Binding a thioredoxin family protein from Bacillaceae

The binder covers a surface of this Bacillaceae thioredoxin family protein where helices and loops present leucines and aromatic rings among charged side chains. Structures and binding outcomes here are all computed, with none measured in an experiment.

Target sequence: MNDKKSIIYFYTKNNCKLCEDVKQLLQILQMDYQFTIVEQNIYKNDTLLEKYFLHIPVVKAGDMEISAEEISFATLEQFLQEHLT

Starting binder: QSEKEAMLIKLKRKKKKLKKKLRKVLKKYMRLKKKKKNNNDDVEVDIKEVKEEMEKLDQQLEEIMIMIKAVEDD

A model of the two together, with the target as the first chain:
């Protein structure tokens, strides 16, 4: 039983086109990779807002992060492969 | 072509300047939220005004980032 799927945190905000694009990429990648997306709106937590405001969208797996400047489908897939292996 | 490369340089320069301004506004916002936690009432209007400025600048930053990605992907 695989109750402990890998958790991928997705840091986002309202009214964010780039965030919607990355969410769609993550959903496409879920067709080939096993992970759970935990979406967190940074405006609901001051620590998250201060840390991520200038970098969102941010995808985090364990201790590794990939942010808006770096994300494409290819880089996001590679990022996930490195974590989910 | 070289016109697209010149556009990217201009957009990335605007992005850098806008990120710098946003850092300052974010620091002000965080400072005001700490004051509210410690002092209650006096800063609520200031927090709303700074948050509105922060959100306005952030929307401008996102538009620039979308333009950069569109030019790079083409």
């Amino acid at each position: 039983m695989n109750d402990k799927k890998s958790i991928i945190y997705f840091y986002t905000k309202n009214n964010c086109k780039l965030c919607e694009d990355v969410k769609q990429l993550l959903q496409i990648l879920q067709m080939d990779y096993q992970f759970t997306i935990v979406e967190q709106n940074i405006y609901k937590n001051d620590t998250l807002l201060e840390k991520y405001f200038l970098h969102i969208p941010v995808v985090k797996a364990g201790d590794m992060e990939i942010s808006a400047e770096e994300i494409s489908f290819a880089t996001l897939e590679q990022f996930l492969q490195e974590h989910l292996t | 072509q070289s016109e697209k490369e010149a556009m990217l340089i201009k957009l990335k320069r605007k992005k850098k300047k806008l990120k710098k301004k946003l850092r300052k506004v974010l620091k002000k916002y965080m400072r005001l939220k700490k004051k509210k936690k410690n002092n209650n009432d006096d800063v609520e209007v200031d927090i709303k005004e700074v948050k509105e400025e922060m959100e306005k600048l952030d929307q401008q930053l996102e538009e620039i980032m979308i333009m950069i990605k569109a030019v790079e992907d083409d």

The binder's first helix lies against target L49, F53 and L54, with salt bridges to target D46 and E69. Its second helix runs from target Y43 past target K13 to target L18. Residues belong to the binder unless marked as the target's. Each variant is made from and compared with the reference, the best design so far, which is initially the starting binder.

Problem 1. How does K15V+L22I+E62D fare? Solution. By the model, it is much less likely to bind. V15 loses the salt bridge to target E69, while I22 stays against target F53 and L54. D62 pairs with target K13 but gives up glutamate's contacts with target C16, K17 and L18, including backbone hydrogen bonds. M65 and K69 also leave target L18, so the losses probably outweigh the new pairing.

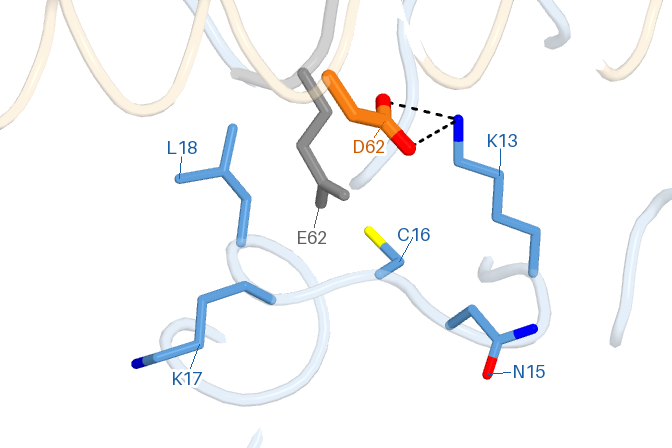
E62D near target K13, C16, K17 and L18, with the old side chain gray, the new one orange and target residues blue. In every panel, a dashed line is a polar contact in that particular model; some don't hold up in repeat predictions, and the text doesn't count them.

Problem 2. What follows from M30H+D58E+I66D? Solution. Predicted binding becomes far less likely. In the reference, M30 meets target L49 and E50, D58 pairs with target K13, and I66 rests against target K17 and L18. The variant cannot be placed reliably, though a charge beside that leucine is a plausible cost.

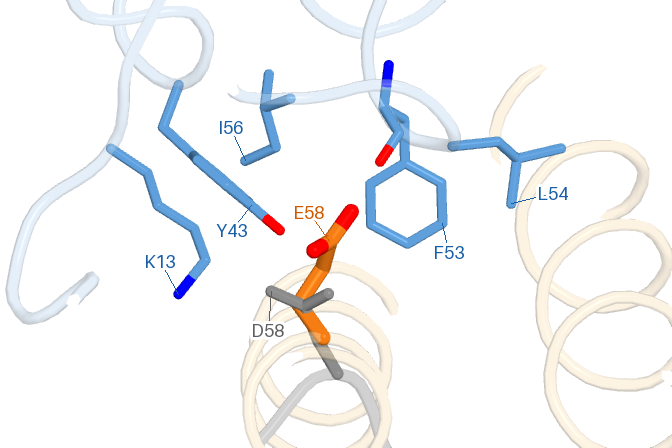
D58E beside target K13, Y43 and F53.

Problem 3. What does M54Q+E55Q+E62D do to the design? Solution. The model finds it much less likely to bind. No dependable arrangement emerges. These second-helix swaps may disturb M54's hydrophobic contact with target Y43 and F53 and E62's hydrogen bonds to the target backbone. The original E55 only grazes target Y43.

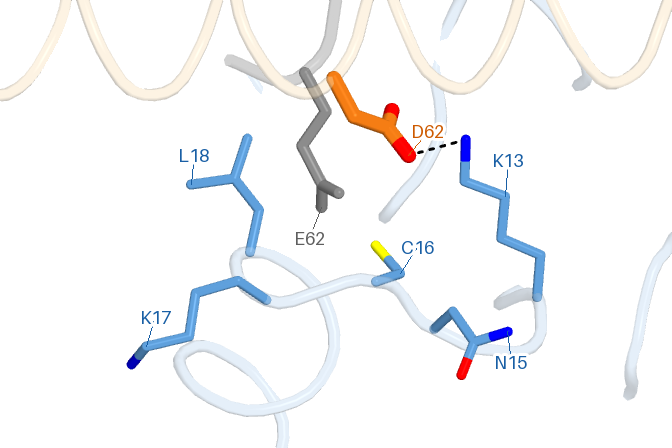
E62D with target K13 and N15 through L18.

Problem 4. Does E62L+K69R help or hurt? Solution. Binding is much less likely in the prediction. Leucine cannot make E62's side-chain hydrogen bonds, and arginine alters the group that bonds to the backbone of target A68. With the variant's placement uncertain, neither swap can be singled out.

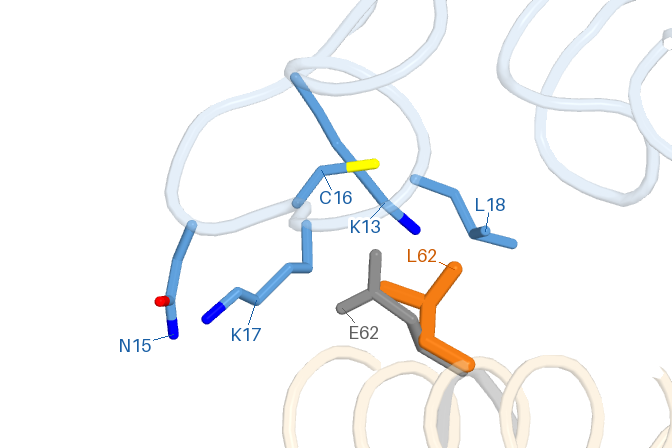
E62L near target C16, K17 and L18.

Problem 5. How does K33F+D58E+K69E compare? Solution. Its computed chance of binding drops sharply. F33 cannot keep the salt bridge to target D46, E58 lengthens the partner of target K13, and E69 reverses a charge near the backbone of target A68. Any of these could matter, as no reliable complex is predicted.

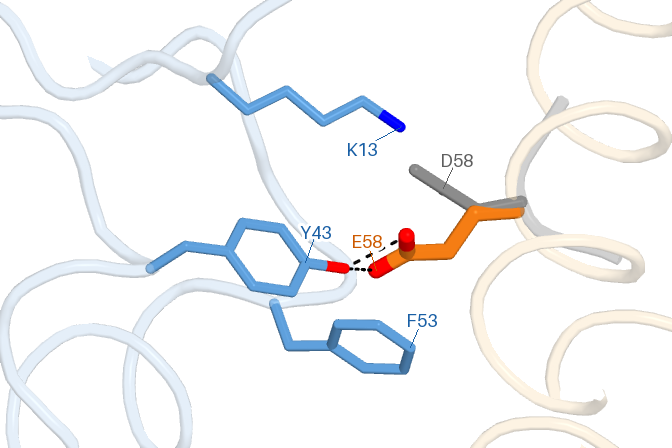
D58E among target K13, Y43 and F53.

Problem 6. What is the effect of M30H+K51W+I66Y? Solution. This variant is far less likely to bind, by the model. Rings replace side chains that meet target L49 and E50, target Y43, and target K17 and L18, respectively. Crowding is possible, but the geometry is too uncertain to confirm it.

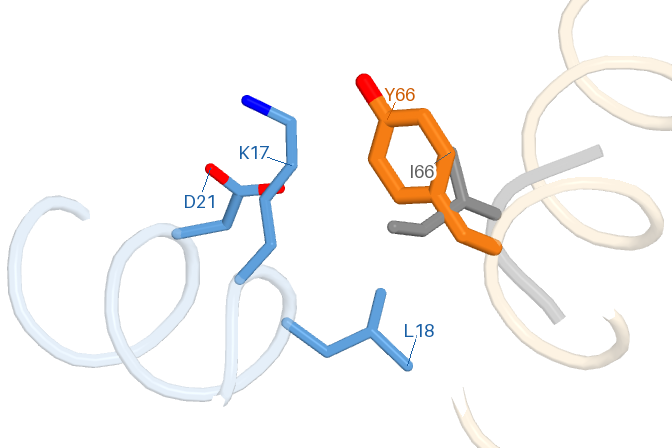
I66Y beside target K17, L18 and D21.

Problem 7. Where does M30T+E55P+E62A lead? Solution. The modelled likelihood of binding falls steeply. The binder finds no settled position. Shorter side chains may lose M30's reach to target L49 and E50 and E62's reach to the target backbone, while proline may distort the second helix.

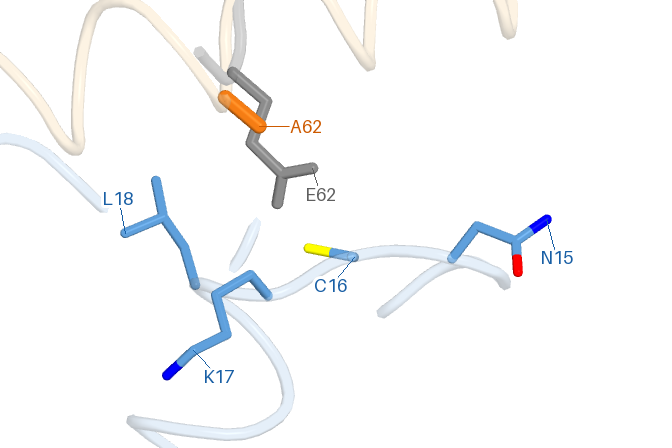
E62A, laid onto the reference's pose, near target N15 through L18.

Problem 8. What happens with L22W+L26K+D58E? Solution. The model rates binding much less likely. Both original leucines touch target F53, as does D58. Added bulk and charge could spoil this hydrophobic patch, though there is no trustworthy structure to check.

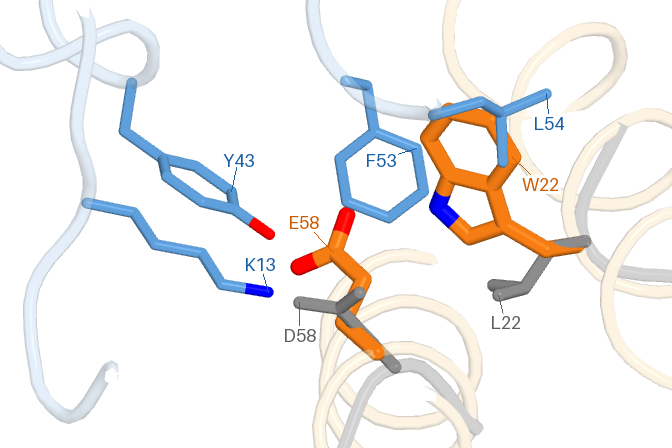
L22W+D58E, overlaid on the reference's pose, with target K13, Y43, F53 and L54.

Problem 9. How does the design respond to K19S+M30D+D58T? Solution. It becomes far less likely to bind in the model. S19 and T58 cannot maintain the salt bridges to target E69 and K13, and D30 may be repelled by target E50. The new contacts themselves remain unresolved.

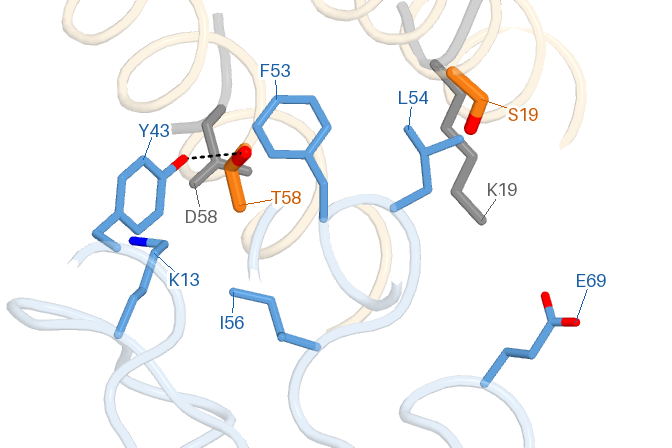
K19S+D58T with target K13, F53, L54 and E69.

Problem 10. What comes of L22M+Q59D? Solution. By the model, it is more likely to bind, and it becomes the reference. Flexible M22 keeps the contacts with target F53 and L54. Q59 has no steady partner, whereas D59 forms a salt bridge with target K13. Y29 gains a hydrogen bond to target D46, although M30 leaves target L49 and M54 leaves target Y43. The added charge pair plausibly helps, but neither swap is tested alone.

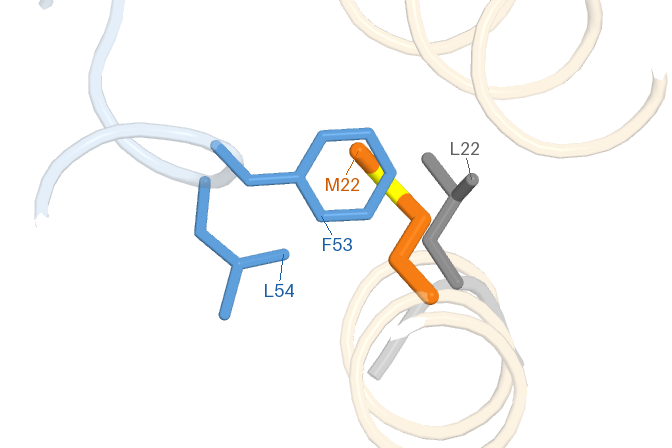
L22M against target F53 and L54.

Problem 11. How does M30Y+D59E+M65V fare? Solution. Predicted binding is much less likely. Y30 adds hydrogen bonds to the backbone of target D46 and E50. However, E59 only brushes target K13, and the smaller V65 loses target A68 while retaining target L18 and E69. The lost salt bridge may matter most: keeping a charge does not guarantee keeping its partner.

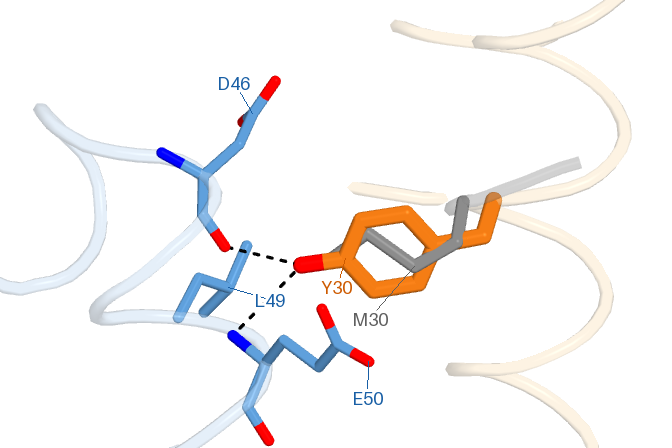
M30Y beside target D46, L49 and E50.

Problem 12. What does M22I+E55P+D58E change? Solution. The computed prospect of binding is far lower. I22 and P55 keep their predecessors' partners. E58 still touches target K13 and F53, but lacks D58's salt bridge to the former and its hydrogen bond to target Y43. L26 also leaves target F53. Those losses, perhaps with helix strain from proline, could explain the result.

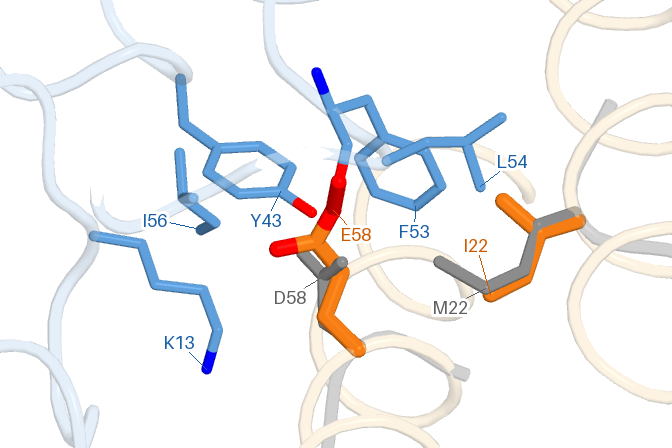
M22I+D58E among target K13, Y43, F53, L54 and I56.

Problem 13. Does M30F+K51R+D58S help or hurt? Solution. The model makes it more likely to bind, so all three swaps enter the reference. F30 spans target D46 and E50, where methionine meets only the latter. R51 turns a glancing contact with target Y43 into closer packing and a hydrogen bond to its backbone. S58 hydrogen-bonds to target K13 in place of a salt bridge and lets go of target Y43 and F53, a trade perhaps made affordable by neighboring D59.

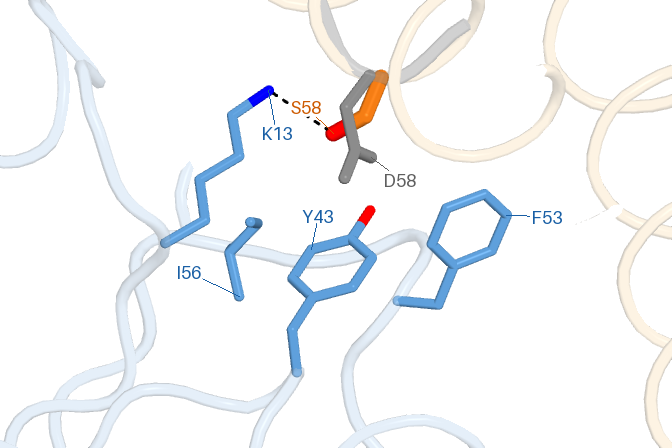
D58S near target K13, Y43, F53 and I56.

Problem 14. What follows from A6I+K37G+N40D? Solution. It is about as likely to bind, by the model, and the reference stays. Positions 6 and 37 in the first helix and 40 in the loop have no lasting target contact before or after, which probably explains the indifference.

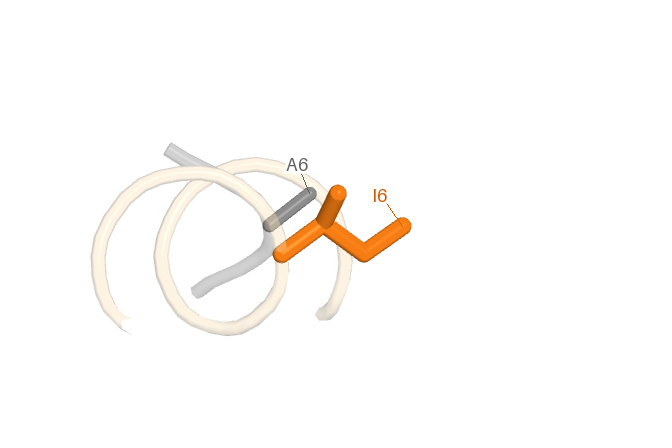
A6I, with no target residue close enough to draw.

Problem 15. How does M54P+E62Q+K69A compare? Solution. Binding is predicted to be far less likely. No convincing placement is found. Proline replaces a helical methionine lying against target L49 and F53, Q62 lacks the charge that pairs with target K13, and A69 cannot make lysine's hydrogen bonds to the backbone of target A68 and I71. Each could contribute.

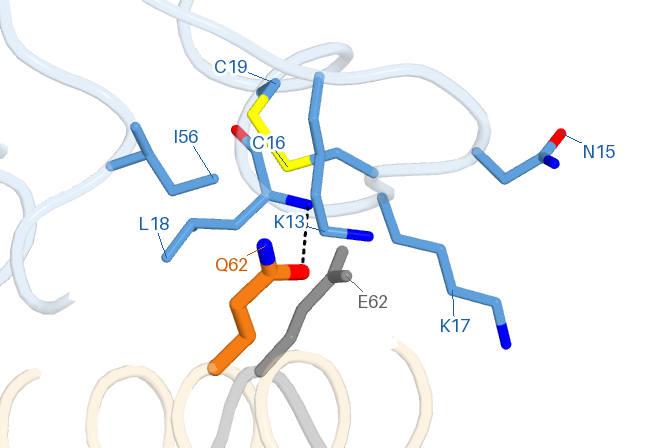
E62Q near target K13, C16, K17 and L18.

Problem 16. What happens with K33L+R51K+E62V? Solution. The model judges it less likely to bind. L33 loses the salt bridge to target D46, while K51 preserves arginine's contacts with target Y43. V62 touches only target C16, dropping target K13, K17 and L18, and S58 stops hydrogen-bonding to target K13. The swaps at 33 and 62 therefore seem the likelier causes.

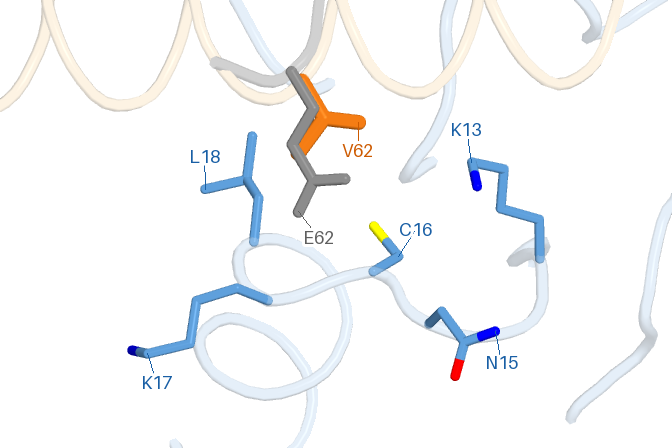
E62V with target K13 and N15 through L18.

Problem 17. What is the effect of L18V+E62L+M65L? Solution. It is more likely to bind, by the model, and becomes the reference. Binder position 18 has no steady target contact either way. L62 gives up glutamate's polar bonds but lies against target C16 and L18, and L65 keeps target L18 and E69. Elsewhere V25 gains target F53 and K15 adds packing against target E69, while S58 loses its hydrogen bonds to target K13. A hydrophobic cluster around target L18 may compensate for the lost bonds. Because E62L also appears in variant 4, its accompanying swaps evidently matter.

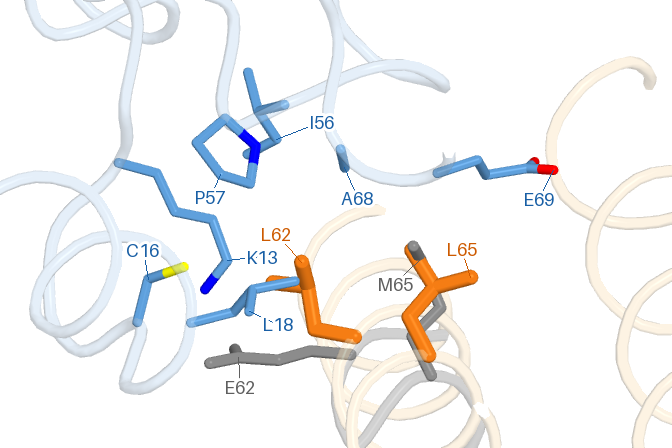
E62L+M65L among target C16, L18, I56, P57 and E69.

The best design overall is variant 17, which carries L18V+L22M+M30F+K51R+D58S+Q59D+E62L+M65L and is predicted to be far more likely to bind than the start.

Final binder: QSEKEAMLIKLKRKKKKVKKKMRKVLKKYFRLKKKKKNNNDDVEVDIKEVREEMEKLSDQLLEILIMIKAVEDD

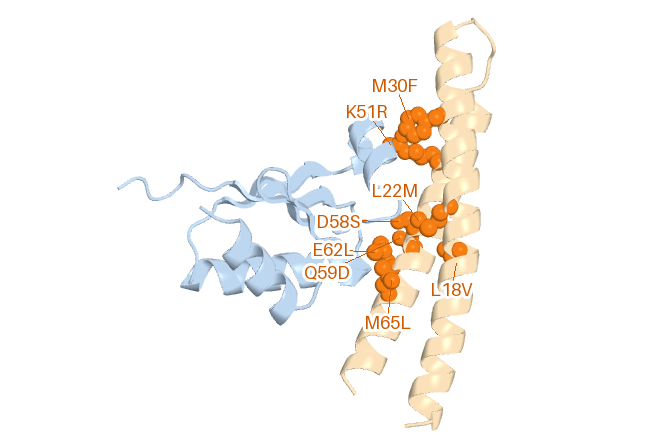
The final complex, with the target pale blue, the binder pale orange and side chains that differ from the start as orange spheres.

The predictions favor hydrophobic cover for two target patches: M22, V25, L26 and M54 around target F53, and L62, L65 and I66 around target L18. They also favor aromatic Y29 and F30 near target D46, and a long basic side chain at 51 for target Y43. Complementary charges surround this core, with K15 and K19 facing target E69, K33 facing target D46, and E55 and D59 facing target K13 beside a small S58. K69 supplies hydrogen bonds to the target backbone.

The predictions disfavor variants with proline in the second helix, glutamate at 58 or 59, charges at 26 or 66, short side chains at 62, or replacements for the lysines at 15, 19, 33 and 69. Since every swap comes with others, these preferences are inferences from combinations.